# Fitting a nanobody to the helical face of a putative signal transducing protein

A tyrosine stands out from one helix of this target, offering a broad ring beside a stretch of mostly small or nonpolar residues. The target is a putative signal transducing protein from Alphaproteobacteria, possibly just one domain of it.

Target sequence: MEELLRTNDVVALGYMSGLLDQAGILNMVADNQVSAIEGSIGAFPRRLMVAGDALAAARALLADAGMGEYLPELPD

Starting nanobody: QVQLQESGGGLVQAGGSLRLSCAASGRTFNIIAMGWYRQAPGKERELVATIFKSGVTYYADSVRGRFTIARDNAKNTVYLQMNSLNPEDTAVYYCNAVEVDPRRFSFYSYWGQGTQVTVSS

In silico complex, binder last:
Amino acid sequence: MEELLRTNDVVALGYMSGLLDQAGILNMVADNQVSAIEGSIGAFPRRLMVAGDALAAARALLADAGMGEYLPELPD
Amino acid sequence: QVQLQESGGGLVQAGGSLRLSCAASGRTFNIIAMGWYRQAPGKERELVATIFKSGVTYYADSVRGRFTIARDNAKNTVYLQMNSLNPEDTAVYYCNAVEVDPRRFSFYSYWGQGTQVTVSS
């Protein structure tokens, strides 16, 4: 599983995860653990994870669904 | 509302080929993905192939290299070309379409009635 994106927007996260499910792309939401972090309970972004071989397809689907602003810039 | 009409199923010998079609009608502007799922008796429905509005395709590992999904945008129709069929491909094949409303962060799946594909050994 590789990270597709991170966001604090739980509504958009649910939408994007559900779209991946509907397209048959295996995905999961992974939380960053916050137990050792002072002052900002629940402030850490959640990670939307997909299989590495599905990363390009997932990006294309979410861009088509109007979620391009949540997608990280690709290196290189 | 979107209606899906499937066709092209049937009986074929192992090693043969078959082409499924699915025509979408109605309010199709916001359909961003179309594809095929299948369900064999006693098994869960599984993805076969999907094609996105952008043209990007995604396949289940079990069919990669044997099946090809394509879309005819002028007819709002997707095709599944199935080559090198084996008895394990026997299932009811369902067309699927995913509609989105990005302003409401919502989506909806439409399903066809299913078409039987039977591969004899």

Every structure here, and every gain, loss or lack of change, is a computed estimate rather than a measurement. Numbering runs sequentially along each chain, with no antibody scheme. Each round is compared with the parent sequence, meaning the best design so far. Residues belong to the nanobody unless marked as the target's.

## The CDR3 and CDR2 aromatics

In round 1, Phe105→Ala is predicted to be deleterious. Phe105 in CDR3 lies against target Val11, Tyr15 (the tyrosine above) and Met67. The variant has no reliable pose, but a methyl group presumably cannot cover that hydrophobic patch as a ring does.

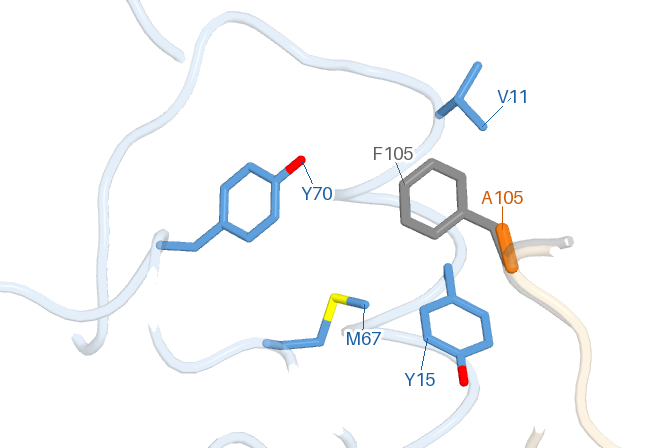
Phe105→Ala near target Val11, Tyr15, Met67 and Tyr70, with the old side chain gray, the new one orange and target residues blue. In every panel, a dashed line is a polar contact in that particular model; a bond that most other predictions lack is treated as absent in the text.

Round 2 tries Phe107→Tyr, and the variant is predicted to bind more weakly. Phe107 rests along target Tyr15, Gly18, Leu19 and Gln22, where glycine lets a ring approach the helix closely. The variant's placement is uncertain, though the added hydroxyl may lack room or a partner.

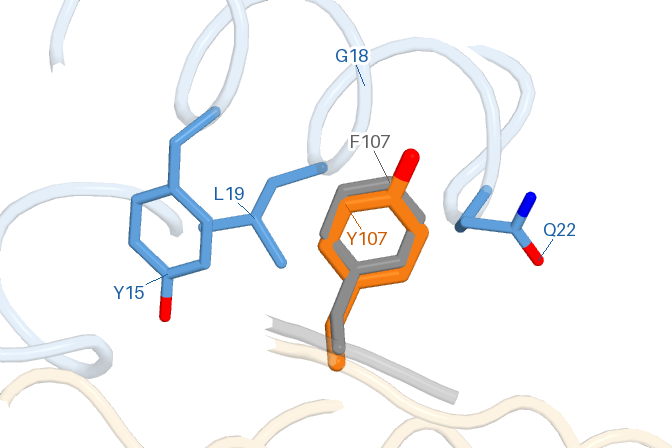
Phe107→Tyr beside target Tyr15, Gly18, Leu19 and Gln22.

Tyr58→Trp, in round 3, is computed to be unfavorable. This CDR2 tyrosine touches target Ile25, Ala54 and Ala57. The larger indole may be hard to accommodate, although there is no trustworthy pose to show it.

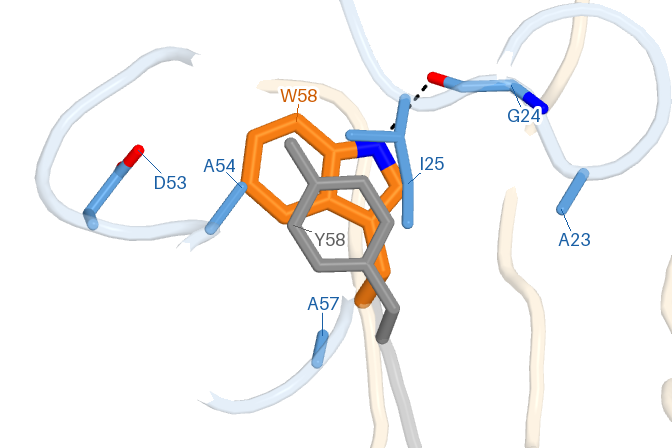
Tyr58→Trp near target Ile25, Asp53, Ala54 and Ala57.

## Around target Gln22

Round 4 makes Ser109→Arg, which is predicted to be severely damaging. The CDR3 serine hydrogen-bonds to target Gln22, and the variant cannot be placed with confidence. Arginine's long, positively charged side chain may suit this spot poorly.

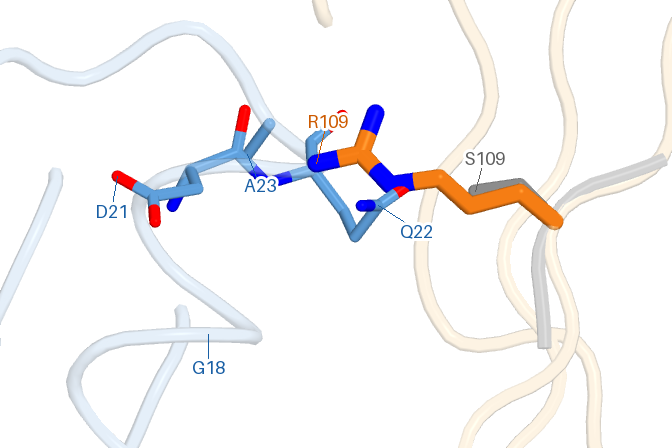
Ser109→Arg laid onto the parent's pose, near target Gly18, Asp21, Gln22 and Ala23.

With Asn96→Asp in round 5, the nanobody is predicted to bind much more weakly. Asn96, at the base of CDR3, only grazes target Gln22, and no dependable pose emerges for the variant. The contacts do not explain so large a loss.

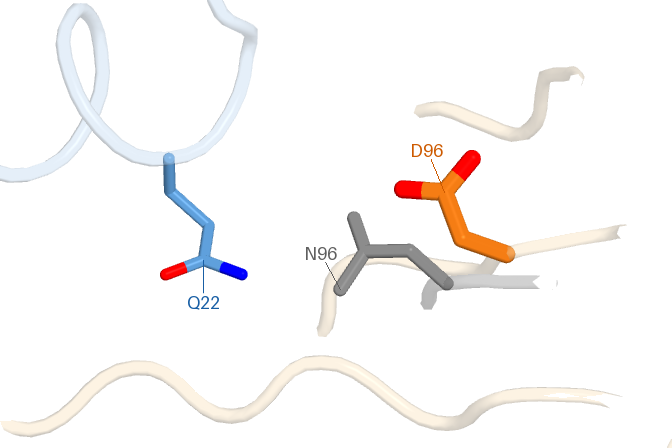
Asn96→Asp beside target Gln22.

## CDR2 and CDR3 together

Round 6 combines Ser54→Leu, Phe105→Trp, Ser106→Gly and Phe107→Met, and is computed to be highly unfavorable. Leucine cannot make Ser54's side-chain hydrogen bond to target Asp64, and both phenylalanines around target Tyr15 are replaced. The pose is unresolved, and no single edit can be blamed.

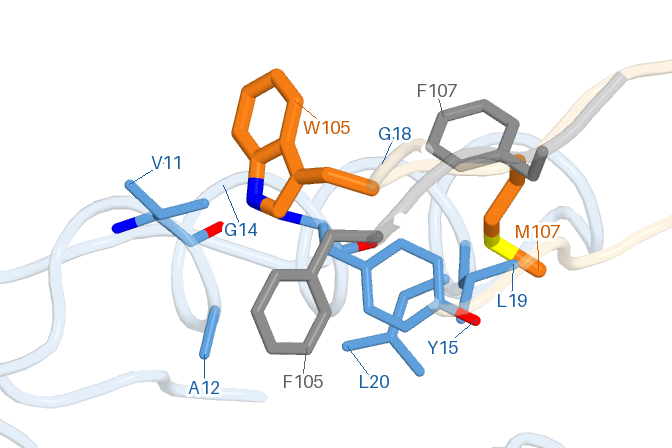
Phe107→Met and Phe105→Trp laid onto the parent's pose, near target Val11, Tyr15, Gly18 and Leu19.

In round 7, Ser54→Thr, Val100→Ile, Ser106→Val and Ser109→Thr are together predicted to be neutral. Thr54 packs against target Asp64 without serine's hydrogen bonds, and position 100 shifts from target Leu19 to Ala65. Thr109 keeps the bond to target Gln22, while Asn96 gains one to that residue's backbone. Gains and losses may cancel, and the parent sequence stays.

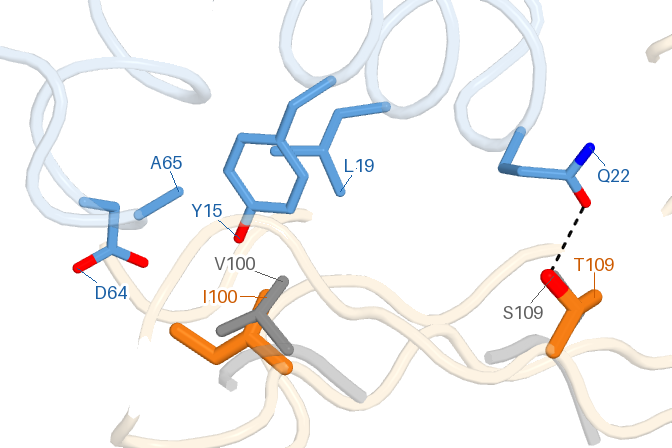
Val100→Ile and Ser109→Thr with target Tyr15, Leu19, Gln22, Asp64 and Ala65.

The round 8 set, Ser54→Gly, Pro102→Tyr, Phe105→Leu and Ser106→Thr, is predicted to be damaging. It removes the hydroxyl facing target Asp64, the ring on target Tyr15 and a proline that may stiffen CDR3. Any of these could matter, and the model settles on no convincing pose.

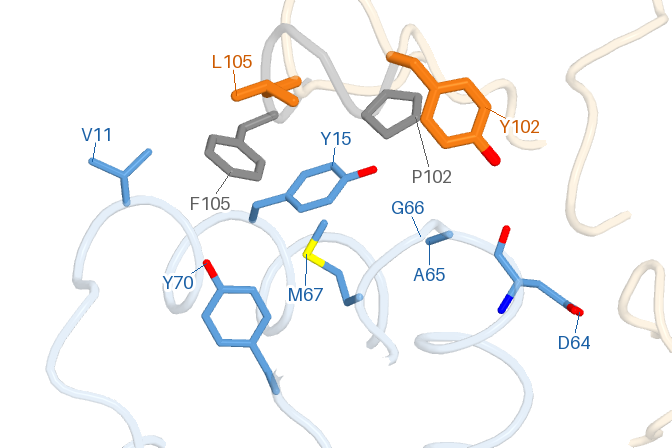
Phe105→Leu and Pro102→Tyr laid onto the parent's pose, near target Val11, Tyr15, Ala65 and Met67.

## Facing target Ala23, Ile25 and Asp64

Round 9 makes Ala33→Ile, and the variant is predicted to bind much more tightly. Alanine in CDR1 hardly reaches target Leu61, whereas isoleucine packs against target Gln22, Ala23 and Leu61, probably filling a gap between the helices. Thr50 also settles onto target Ala23, although a few contacts go, including Tyr37's hydrogen bond to the backbone of target Gly24. This becomes the parent sequence.

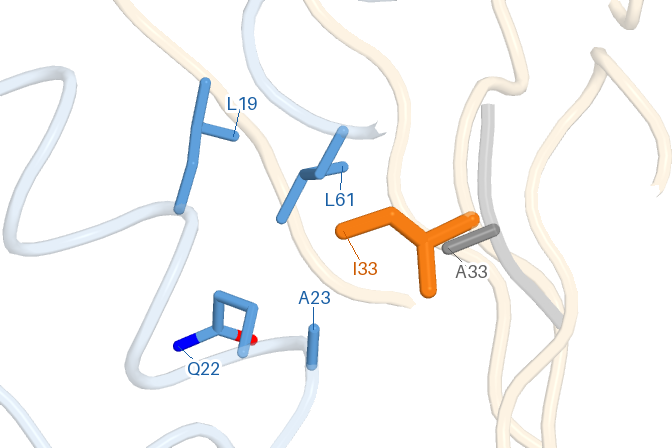
Ala33→Ile among target Leu19, Gln22, Ala23 and Leu61.

Tyr58→Gln is predicted to be neutral in round 10. Tyrosine's packing on target Gly24, Ile25 and Ala54 gives way to glancing contacts, and Ser54 loses a hydrogen bond to target Asp64. Ile32 and Val100 pick up target Leu61 and Leu19, respectively, perhaps compensating. The edit is not kept.

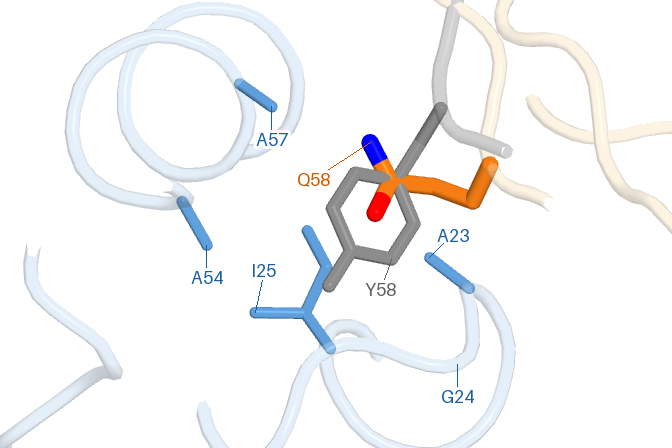
Tyr58→Gln near target Ala23, Gly24, Ile25, Ala54 and Ala57.

Round 11 tests Ser54→Thr alone, and it is computed to be unfavorable. Serine hydrogen-bonds to target Asp64 through both backbone and side chain, while threonine merely packs there. In this parent, nothing seems to make up for the lost bonds.

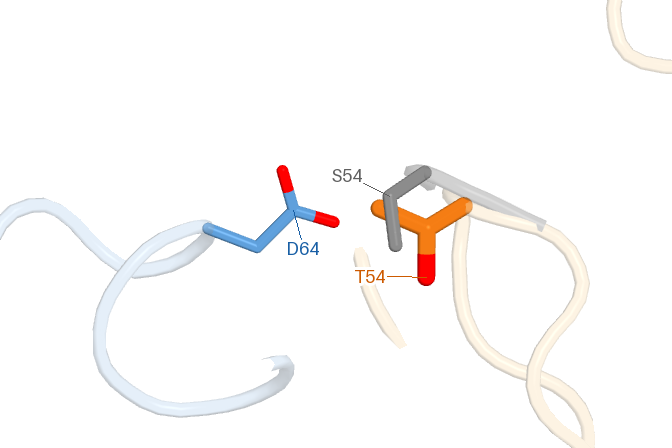
Ser54→Thr beside target Asp64.

Ser54→Asn, in round 12, is predicted to be deleterious. Asparagine also trades the bonds to target Asp64 for simple packing, and Phe52 and Val56 lose target Ala60. Being polar is apparently not enough to reproduce serine's geometry.

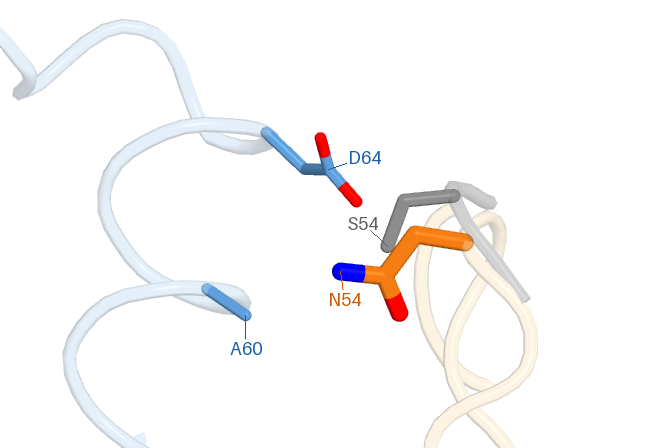
Ser54→Asn near target Ala60 and Asp64.

## Across the three loops

In round 13, Ile32→Val, Asn96→Asp, Asp101→Ser and Ser109→Val are predicted to be tolerated, with no net gain. Val32 loosens its contact with target Asp64, Val109 packs on target Gln22 instead of hydrogen-bonding, and Val100 gains target Tyr15 and Leu19. Asp96 makes no lasting target contact, and its earlier penalty evidently depends on context. Removing the negative charge at 101 might offset it, but that is untested. The parent sequence stands.

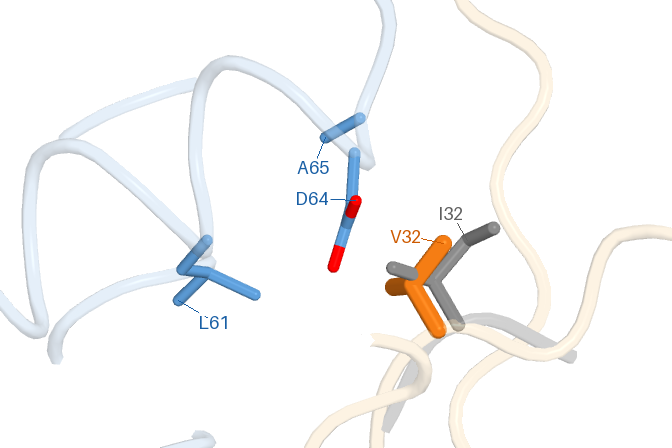
Ile32→Val near target Leu61, Asp64 and Ala65.

Round 14 brings Ile32→Ala, Phe52→Ile, Lys53→Arg and Ser54→Thr, which together are predicted to be advantageous. Lys53 only brushes target Asp64, but Arg53 forms a salt bridge with it and hydrogen-bonds to its backbone. Ile52 keeps target Ala60 and Leu61 while giving up Ala23 and Ala57, and Ala32 mostly withdraws from target Asp64. Arginine plausibly takes over the polar role that Thr54 drops, though no variant isolates its effect. All four edits enter the parent sequence.

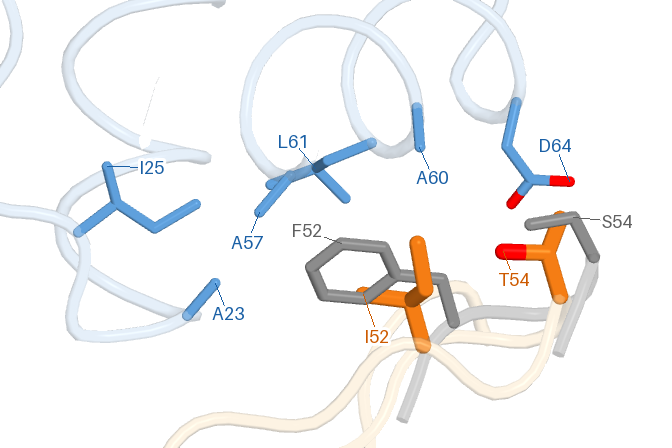
Phe52→Ile and Ser54→Thr near target Ala23, Ala57, Ala60, Leu61 and Asp64.

Ser109→Glu, in round 15, is predicted to be neutral. In this parent the serine scarcely meets target Gln22, while glutamate both hydrogen-bonds to it and packs against it. The cost of taking a carboxylate out of water may cancel the gain, and the edit is left behind.

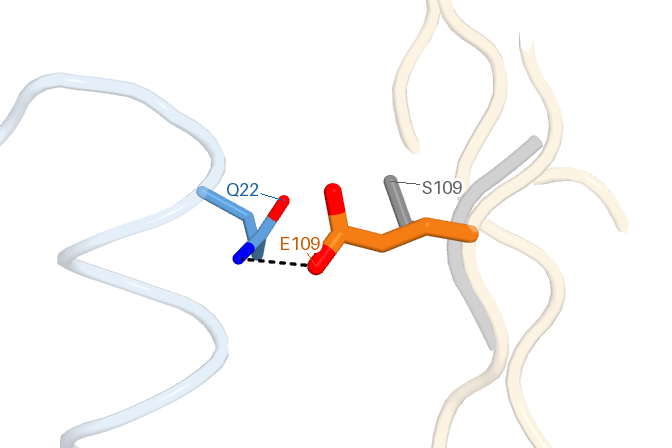
Ser109→Glu beside target Gln22.

With Ile33→Asp, Val100→Leu, Asp101→Glu and Phe107→Val, the round 16 variant is predicted to bind far more weakly. It puts a charge where isoleucine meets target Ala23 and Leu61, and removes the ring lying over target Gly18. Both are plausible causes, but the edits are not separated and the pose is unreliable.

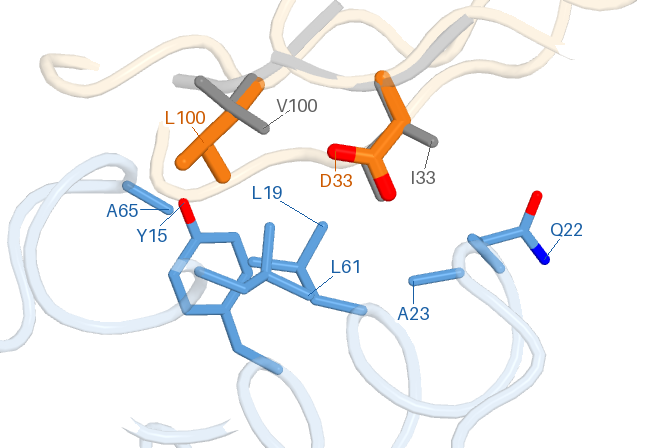
Ile33→Asp and Val100→Leu laid onto the parent's pose, near target Leu19, Gln22, Ala23 and Leu61.

Round 17 returns to Tyr58→Gln, which here is predicted to be beneficial. Since round 14, the tyrosine has packed only on target Gly24, whereas glutamine packs on target Ile25. With less aromatic packing to lose than in round 10, the smaller, flexible side chain may be the better fit. The edit is kept.

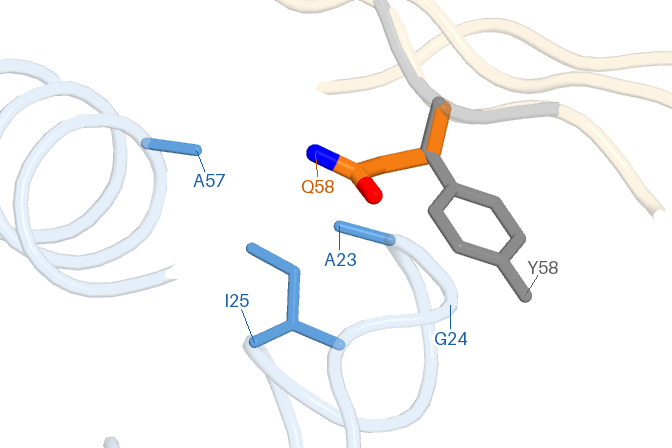
Tyr58→Gln near target Ala23, Gly24, Ile25 and Ala57.

## The whole interface

The best design carries Ile32→Ala, Ala33→Ile, Phe52→Ile, Lys53→Arg, Ser54→Thr and Tyr58→Gln. It has a confidently modelled interface and is predicted to bind much more tightly than the starting nanobody.

Final sequence: QVQLQESGGGLVQAGGSLRLSCAASGRTFNIAIMGWYRQAPGKERELVATIIRTGVTQYADSVRGRFTIARDNAKNTVYLQMNSLNPEDTAVYYCNAVEVDPRRFSFYSYWGQGTQVTVSS

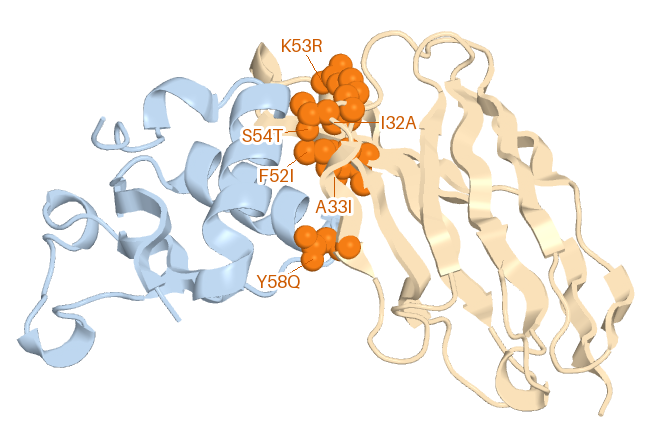
The final complex, with the target pale blue, the nanobody pale orange and side chains that differ from the start as orange spheres.

The predictions favor nonpolar coverage of the target's helices. In CDR3, that means phenylalanine at 105 over target Val11, Ala12, Tyr15 and Met67, and at 107 along target Tyr15, Gly18, Leu19 and Gln22. Val98, Val100 and Pro102 add packing around them. Position 33 favors a branched hydrophobic side chain reaching target Gln22, Ala23 and Leu61, the clearest single gain, with Ile52 covering target Ala60 and Leu61 nearby.

Target Asp64 appears to want a well-placed polar partner, either Ser54 or, in the final CDR2, Arg53. Thr50 adds a hydrogen bond to the backbone of target Ala23, and glutamine at 58 is favored once its neighbors have changed. Position 109 accepts several side chains with no net gain.

The predictions argue against alanine at 105, tyrosine at 107, tryptophan at 58, arginine at 109 and aspartate at 96 on its own. They also suggest avoiding a charge at 33, though that is seen only in combination, and not giving up the bonds to target Asp64 without compensation.